# Substitutions in a nanobody directed at a DUF3768 protein

The target is a DUF3768 domain-containing protein from Flavobacteriaceae: MNYNTKLLAEQNDMFRKHIGMLEADTIEVKGKYCMTQGVANLTNFQKLDTLIKLWEYNDFSVEEDVYNEHSFGRITLDENKQDILWKIDYFDTNYEYGSEDPSNLNITRRVLTVMLPSEY

The starting binder is a nanobody (VHH) of 119 residues: QVQLQESGGGLVQPGGSLRLSCAASGFIISSSEGYWVRQAPEKGLEWVSTITADNIDTYYKDSVKGRFTVSRDNAKNTLYLQMNSLKPEDAAQYYCATTGDDEGVIFYRGQGTQVTVSS

Predicted structure:
């Protein structure tokens, strides 16, 4: 690990835990929250279940979170056992290219995407 | 600017009642589903109640059915949670959440209001 993985995980946790919160624009970790069409088509109960599990997410043992920076996860909905994936990607401030230093908040913007496994 | 502001929390004895309010600004709450969620100390967030758009249906977590009533006043753009027969297990930070219908935003949530139940 050649960068501060603990700092990235803390920044990513802060960003994820503010999904849906109105003060999300005021936190120091900036970015966007997106959903795919498959997630948009879920019932509102399923979407709320998804948000609650995102807010509480703490299972970072999944293989896809390769560097343990808390940038990927899998949620299973209670109602229908539907799997939902989420990931965080790092961009420059214009969302055009990848960030050169993801932990540097001055030059980094995050995109958290919530998706069905079939949309990954 | 979209805002949700919860209020009406406080300290109450077991068996008591409180009415929580969630005032919305920057969007019309009547076109959205309204939710109450709560978080007790050292516990995760849990769903409490839902009211559908246009006030047709309400839904409740089993442990609060018959004690809690969710409602909405469209003229005041405000969501309510009437909580009766409060128990110590109901003590939590209560948040309202609403669905958005613009630009892929799934839900908005306010900062919450604290409910404390003590004997």
């Amino acid at each position: 690990m050649n960068y501060n993985t603990k700092l990235l995980a803390e920044q990513n946790d802060m960003f994820r835990k503010h999904i849906g919160m109105l003060e999300a624009d005021t936190i120091e970790v900036k970015g966007k929250y997106c959903m795919t069409q498959g997630v948009a088509n879920l019932t509102n109960f399923q979407k709320l279940d998804t948000l609650i599990k995102l807010w509480e997410y703490n299972d970072f043992s999944v293989e896809e979170d390769v560097y343990n920076e808390h940038s990927f996860g899998r949620i299973t909905l209670d109602e229908n056992k539907q799997d939902i994936l989420w990931k965080i990607d790092y961009f420059d401030t214009n969302y055009e290219y990848g960030s050169e230093d993801p932990s540097n908040l001055n030059i980094t913007r995050r995109v958290l995407t919530v998706m069905l496994p079939s949309e990954y | 600017q979209v805002q949700l502001q919860e209020s009406g929390g406080g300290l109450v004895q077991p068996g008591g009642s409180l009415r929580l309010s969630c005032a919305a600004s920057g969007f019309i709450i009547s076109s959205s589903e309204g939710y109450w969620v709560r978080q007790a100390p050292e516990k995760g967030l849990e769903w409490v109640s839902t009211i559908t758009a246009d006030n047709i249906d309400t839904y409740y977590k089993d442990s609060v059915k018959g004690r809690f009533t969710v409602s909405r006043d469209n003229a005041k753009n405000t969501l309510y949670l009437q909580m009766n027969s409060l128990k110590p297990e109901d003590a939590a930070q209560y948040y309202c959440a609403t669905t958005g219908d613009d630009e892929g935003v799934i839900f908005y949530r306010g900062q919450g209001t604290q409910v404390t139940v003590s004997s």

The target site combines a helical surface running from Asn44 to Glu56, a strand carrying Tyr33, Cys34 and Met35, and a loop carrying Ile19, Gly20 and Leu22. All structures here are computed, so every effect on binding is a prediction and not a measurement.

Numbering is sequential along each chain, without an antibody scheme, and residues belong to the binder unless assigned to the target. Each mutant is made from the running best and compared with it. The first reference is the starting nanobody, which has no reliable modeled position on the target.

## The base of CDR3 and the surrounding loops

Thr52Ser in CDR2 and Thr99Met in CDR3 give a mutant predicted to bind more tightly. The nanobody now has a defined position, with Met99 against target Lys47 and Leu48, while Ser52 makes no lasting contact. Methionine's longer nonpolar chain plausibly reaches a surface that threonine cannot, although the pair is not separated. Both substitutions enter the running best.

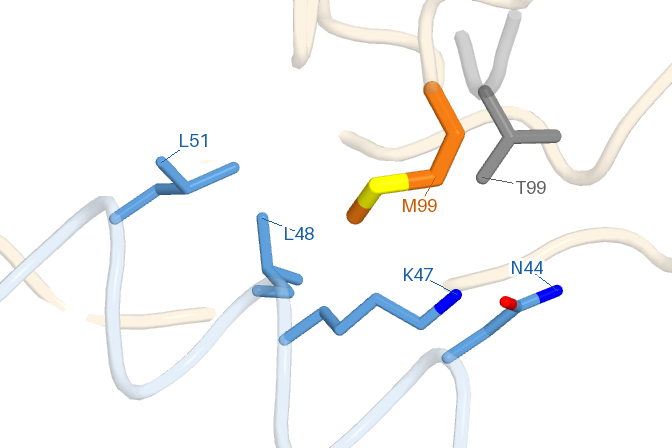
Thr99Met beside target Lys47 and Leu48, with the old side chain gray, the new one orange and target residues blue. Each close-up shows one of several predicted models, with close polar atoms joined by dashes; only those that persist from model to model count as bonds in the text.

Glu33Arg in CDR1 with Ile106Thr in CDR3 is computed to be highly unfavorable. In the running best, Glu33 rests against target Asn44, and Ile106 against target Met35 and Leu51; the mutant cannot be placed reliably. Either the charge reversal or the smaller, polar threonine at a hydrophobic contact could be responsible.

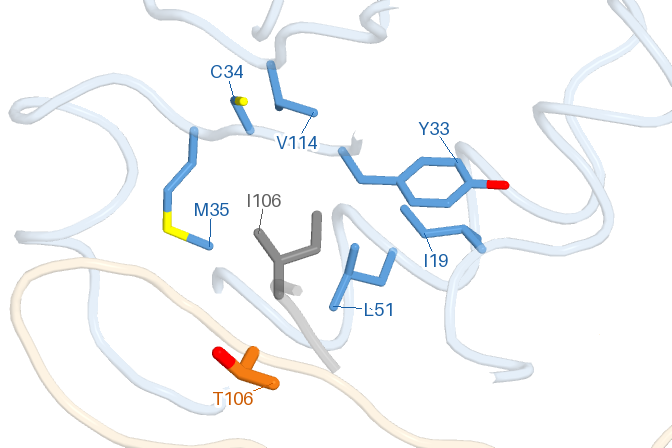
Ile106Thr, overlaid on the earlier pose, near target Met35 and Leu51.

With Met99Leu and Asp101Asn, the predicted effect is strongly positive. Leu99 keeps the contact with target Lys47 and trades target Leu48 for Asn44, while the binder's Phe107 picks up target Leu48. Position 101 has no persistent partner before or after. The shorter, branched leucine may let neighboring side chains settle better, though removing a charge at 101 could also help. Both changes are carried forward.

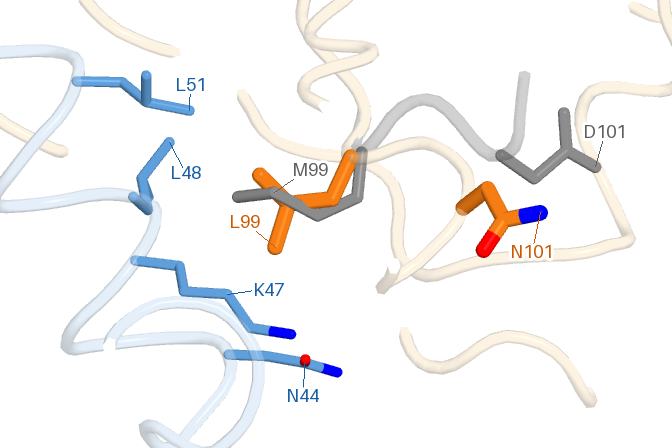
Met99Leu and Asp101Asn with target Asn44, Lys47, Leu48 and Leu51.

## CDR3 between the target's loop and helix

A mutant bearing Gly104Val and Phe107Val greatly underperforms in silico. Gly104 has no regular partner, but Phe107 bridges the target's loop, at Ile19 and Gly20, and its helix, at Leu48, Leu51 and Trp55. No dependable binding position survives. Valine is hydrophobic too, but may fill this space less completely than a ring.

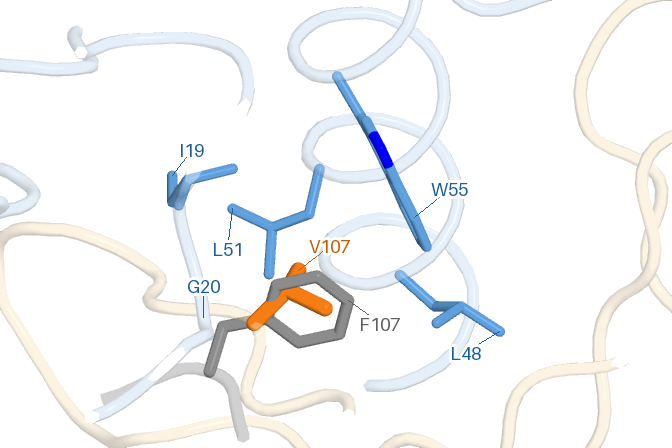
Phe107Val, overlaid on the earlier pose, among target Ile19, Leu48, Leu51 and Trp55.

Glu33Asp, Glu103Pro and Phe107Val together are predicted to destabilize the complex severely, leaving its geometry uncertain. Aspartate shortens the side chain that meets target Asn44, and proline constrains a position with no stable contact. The change shared with the previous mutant is the loss of the ring at 107.

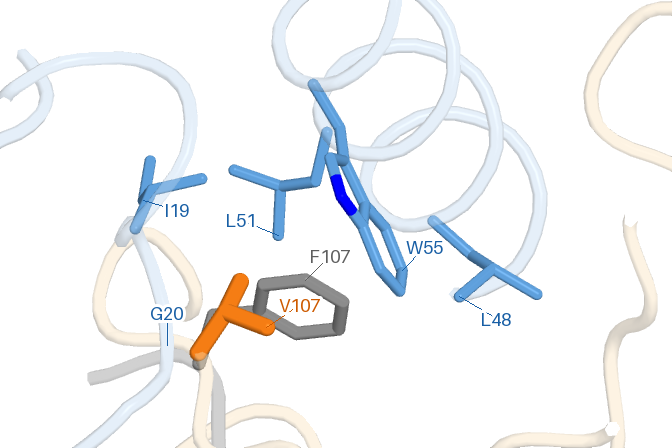
Phe107Val, superposed on the earlier pose, near target Gly20, Leu48 and Trp55.

The pairing of Gly104Pro with Phe107Arg is predicted to bind far more weakly, and no clear docking arrangement emerges. Arginine would bring a charge among the target's Ile19, Leu48 and Leu51, where shedding water is likely to be costly. Proline also removes backbone freedom at 104.

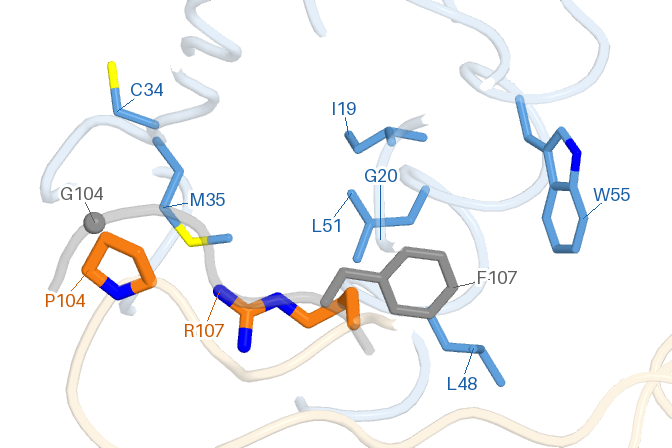
Phe107Arg and Gly104Pro, overlaid on the earlier pose, with target Ile19, Met35 and Leu51.

For Glu33Asp, Val105Pro and Phe107Val, the predicted effect is strongly negative. Val105 only grazes target Tyr33, so it has little packing to lose compared with Phe107. The mutant has no trustworthy placement, however, and an effect of proline on loop shape cannot be excluded.

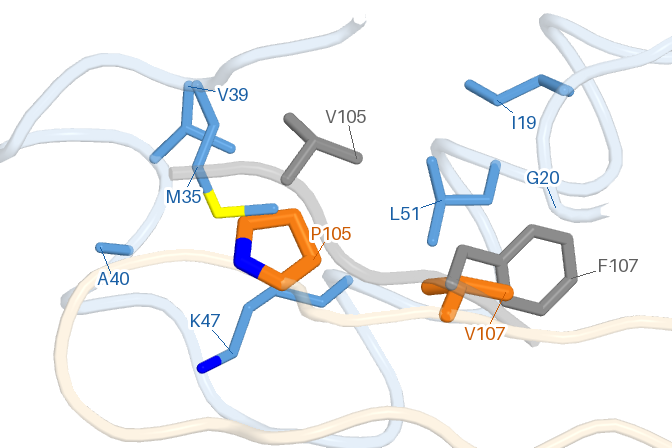
Phe107Val and Val105Pro, superposed on the earlier pose, near target Ile19, Met35 and Lys47.

Val105Pro and Phe107Val, with no change at 33, are also computed to be very unfavorable. The binding position again goes undefined. Keeping glutamate for the contact with target Asn44 brings no rescue, so the CDR3 pair is enough to produce the loss.

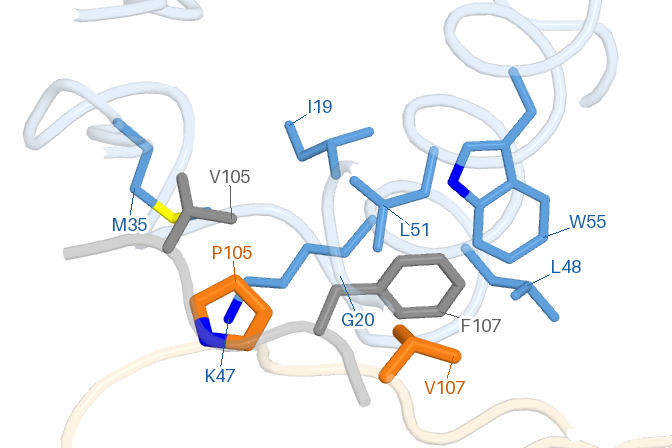
Phe107Val and Val105Pro with target Met35, Lys47, Leu48 and Trp55.

The combination Gly104Tyr, Val105Ser and Phe107Arg underperforms by a wide margin in silico and finds no settled orientation. It adds bulk at 104 and replaces nonpolar side chains with polar or charged ones. That chemistry seems poorly matched to target Tyr33 and the leucines around the binder's Phe107.

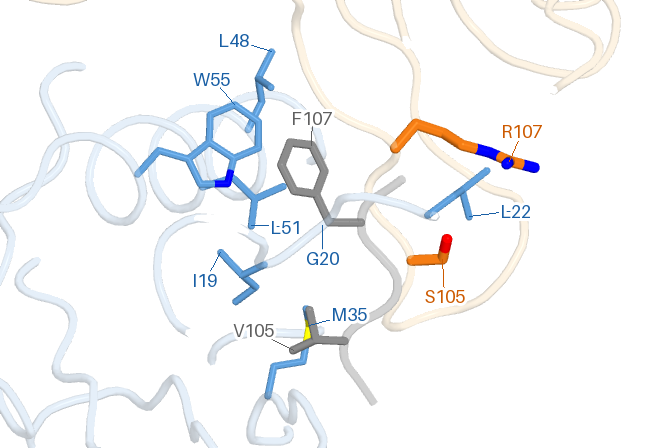
Phe107Arg and Val105Ser near target Ile19, Met35, Leu48 and Leu51.

Ala53Pro in CDR2, joined with Phe107Val, is predicted to bind much more weakly. Ala53 has no sustained contact to lose, yet the nanobody's placement becomes unreliable. Proline could distort CDR2, but reduced packing at 107 is the simpler inference given the earlier mutants.

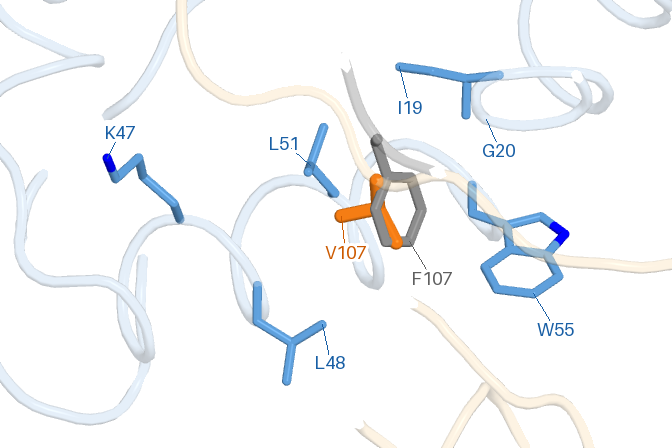
Phe107Val, overlaid on the earlier pose, beside target Leu48, Leu51 and Trp55.

## CDR1 and the flanks of CDR3

Tyr35His, Val105Tyr and Tyr108Phe have a large negative predicted effect. His35 still meets target Leu48, and Phe108 still meets target Leu22. Tyr105 exchanges a glancing touch on target Tyr33 for packing against target Met35 and Ala40. Elsewhere, Gln111 gains a hydrogen bond to target Glu23, and Phe107 loses its packing on target Gly20. These contacts do not readily explain so large a decline, and they show that added contacts need not improve a design.

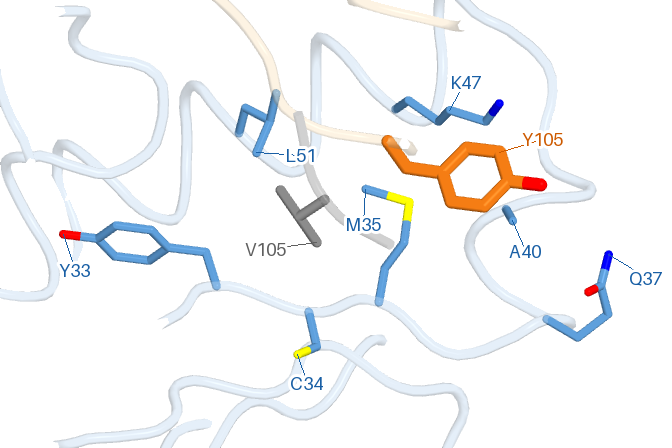
Val105Tyr near target Tyr33, Met35 and Ala40.

Leu99Ser, Val105Ile and Phe107Met are predicted to destabilize the complex greatly. No reliable arrangement remains to inspect. Serine presumably gives up leucine's packing on target Asn44 and Lys47, while flexible methionine lacks the flat face that Phe107 offers the helix. The change at 105 is chemically mild, but its share is unknown.

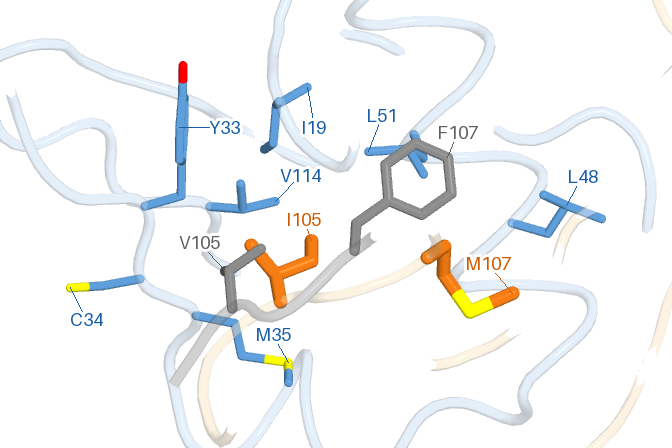
Phe107Met and Val105Ile with target Tyr33, Met35, Leu48 and Leu51.

Leu99Lys with Phe107Leu is computed to be strongly unfavorable, and the binding mode is unresolved. Lysine would place a positive charge next to target Lys47, which suggests repulsion. Leucine keeps position 107 hydrophobic, but this pair cannot tell us whether it would be tolerated alone.

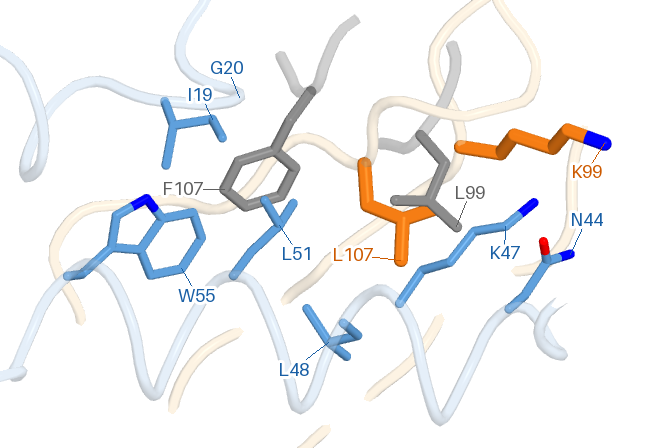
Phe107Leu and Leu99Lys near target Asn44, Lys47, Leu48 and Trp55.

The mutant with Tyr35Phe and Asp102Met is predicted to bind far more weakly. Without its hydroxyl, the ring at 35 keeps target Leu48 and adds target Asn44 and Phe45; position 102 remains without a regular partner. The nanobody shifts, however, and its framework residues Val2, Val37 and Tyr95 separate from target Leu22, Ile52 and Trp55, respectively. The missing hydroxyl or the lost charge at 102 may matter, but the contacts do not settle the cause.

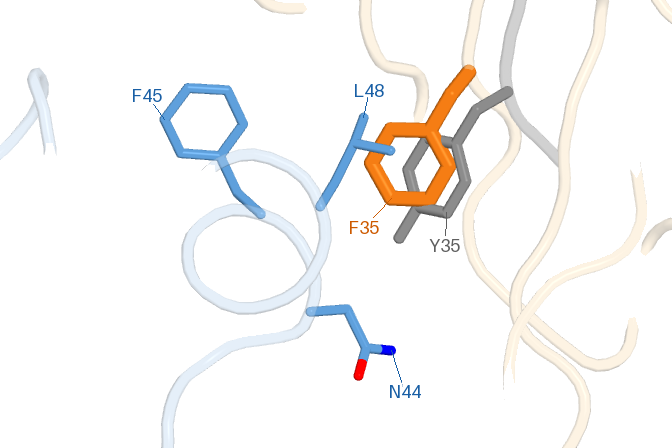
Tyr35Phe beside target Asn44, Phe45 and Leu48.

Glu33Gln combined with Tyr108Asn underperforms heavily in silico, with no credible placement. Glutamine preserves the size of the residue beside target Asn44 but removes its charge. Asparagine replaces the ring lying on target Leu22 with a small amide, which probably covers that leucine poorly.

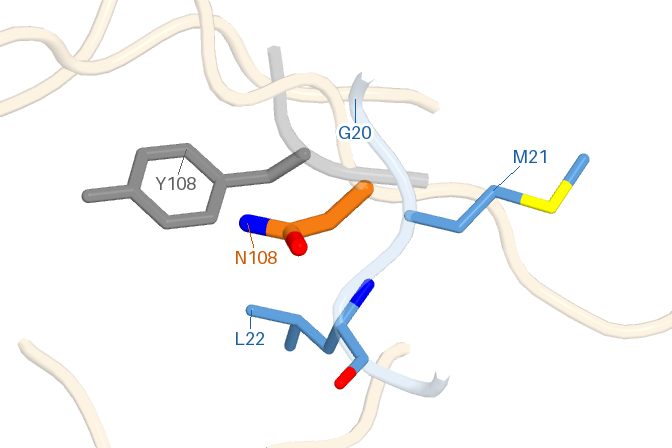
Tyr108Asn near target Gly20, Met21 and Leu22.

## The CDR3 tip and the target's strand

Glu103Pro, Gly104Val and Val105Pro together are predicted to stabilize the complex. Previously this stretch only brushes target Tyr33, through Val105. Now Val104 lies against target Ile19, Tyr33, Cys34 and Met35, Pro105 meets target Met35 and Lys47, and Pro103 lightly touches target Met35. The nanobody shifts, bringing Leu99 onto target Leu48 and Ile106 onto target Leu22. The prolines plausibly hold the loop in a shape that presents valine to the strand.

The framework contacts of Val2, Val37 and Tyr95 are lost here too, so their loss need not be decisive. Each of these substitutions has also appeared in a poorly ranked mutant alongside Phe107Val, which adds to the suspicion on that change. This mutant becomes the running best.

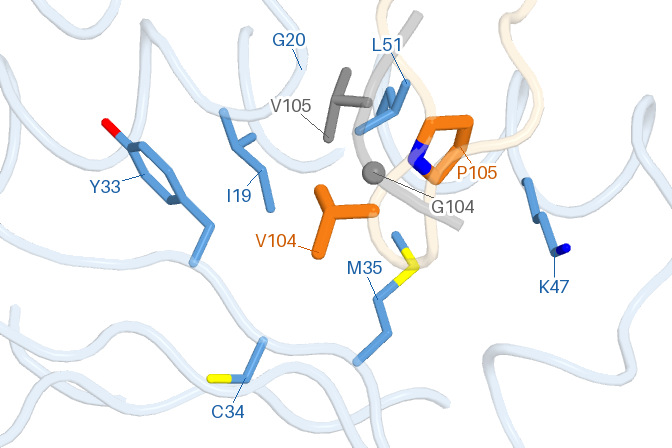
Gly104Val and Val105Pro, with the old binder overlaid on the new pose, near target Ile19, Tyr33, Cys34, Met35 and Lys47.

## Positions around the target's helix

Ser32Tyr and Glu33Asp leave predicted binding essentially unchanged. Neither serine nor tyrosine at 32 engages the target consistently. Glu33 skims target Asn44 and Phe45, whereas Asp33 skims only the former, suggesting that this edge tolerates a shorter acidic residue. The running best stays as it is.

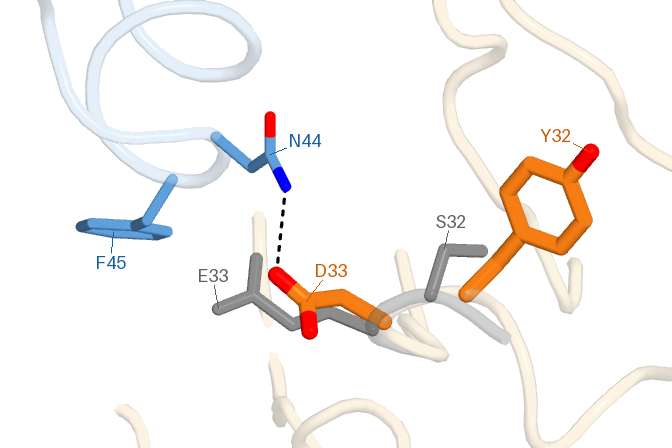
Glu33Asp and Ser32Tyr with target Asn44 and Phe45.

For Leu99Asp and Tyr108His, the predicted effect is sharply negative, and the nanobody loses its defined position. Leu99 lies against target Asn44, Lys47 and Leu48, and Tyr108 against target Leu22. Although aspartate might pair with the lysine's charge, the surface seems to prefer nonpolar packing. The smaller, more polar histidine may contribute as well.

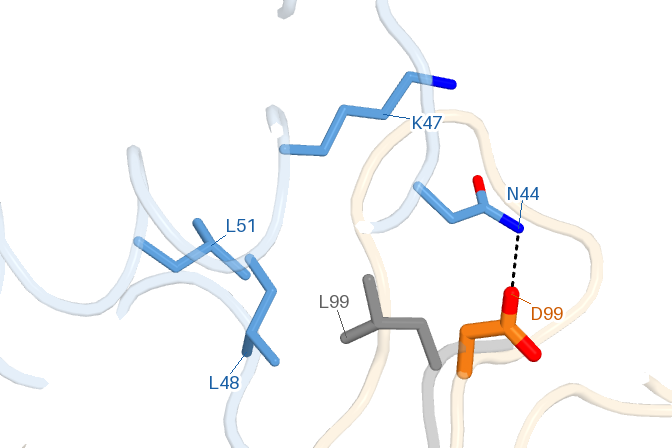
Leu99Asp beside target Asn44, Lys47 and Leu48.

Ser32Tyr, Asp57Asn and Phe107Val yield a mutant predicted to bind much more weakly. Positions 32 and 57 have no lasting contacts before or after. Val107 retains the backbone hydrogen bond to target Gly20 and the packing on target Leu48 and Trp55, and adds target Leu51. In the framework, Leu45 leaves target Trp55 and gains a backbone hydrogen bond to target Asp78, while Val2 meets target Leu22 and Val37 meets target Phe45. The contacts alone do not explain the decline. Less complete filling by valine would fit the earlier mutants, but Asp57Asn is not ruled out.

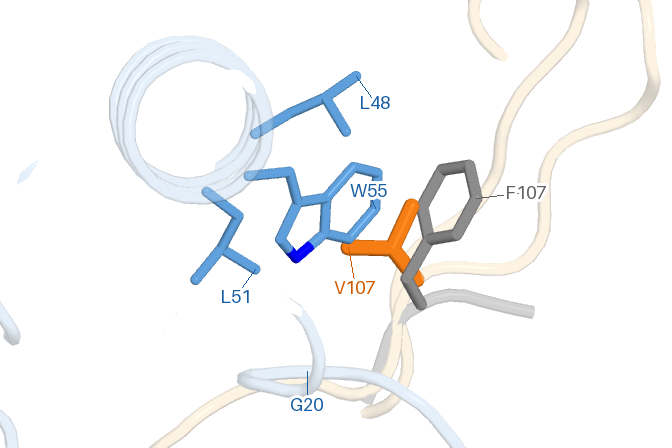
Phe107Val among target Gly20, Leu48, Leu51 and Trp55.

## The whole interface

The overall best design carries Thr52Ser, Thr99Leu (by way of methionine), Asp101Asn, Glu103Pro, Gly104Val and Val105Pro. It is predicted to bind far more tightly than the starting nanobody, and its interface is modeled with confidence.

Its sequence is: QVQLQESGGGLVQPGGSLRLSCAASGFIISSSEGYWVRQAPEKGLEWVSTISADNIDTYYKDSVKGRFTVSRDNAKNTLYLQMNSLKPEDAAQYYCATLGNDPVPIFYRGQGTQVTVSS

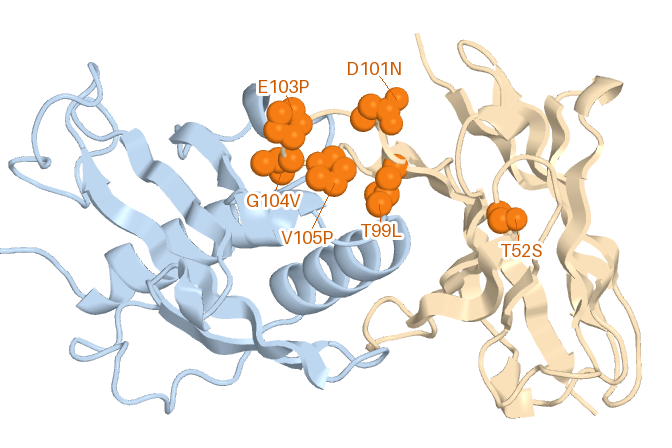
The final complex, with the target pale blue, the binder pale orange and side chains that differ from the start as orange spheres.

The predictions favor a largely hydrophobic CDR3 that spans the target's helix, strand and loop. Leucine at 99 suits target Asn44, Lys47 and Leu48. Valine at 104, flanked by prolines, covers the strand around target Met35, a benefit seen only for these substitutions as a group. Ile106 and Tyr108 supply nonpolar and aromatic surfaces for target Leu22. Phe107 rests on target Leu48 and Trp55 while its backbone hydrogen-bonds to that of target Gly20. Every mutant replacing this phenylalanine fares far worse in silico, although none changes it alone.

Outside CDR3, the models favor keeping Tyr35, which touches target Leu48 and hydrogen-bonds to the backbone of target Phe45. The hydrophobic framework residues Leu45 and Trp47 support it by covering target Trp55 and Phe45, respectively.

With the caution that substitutions always come in groups, the predictions argue against polar or charged residues at 99, nonaromatic residues at 107, smaller polar residues at 106 and 108, and replacement of Tyr35. They favor keeping these anchors in place while extending nonpolar packing from the CDR3 tip.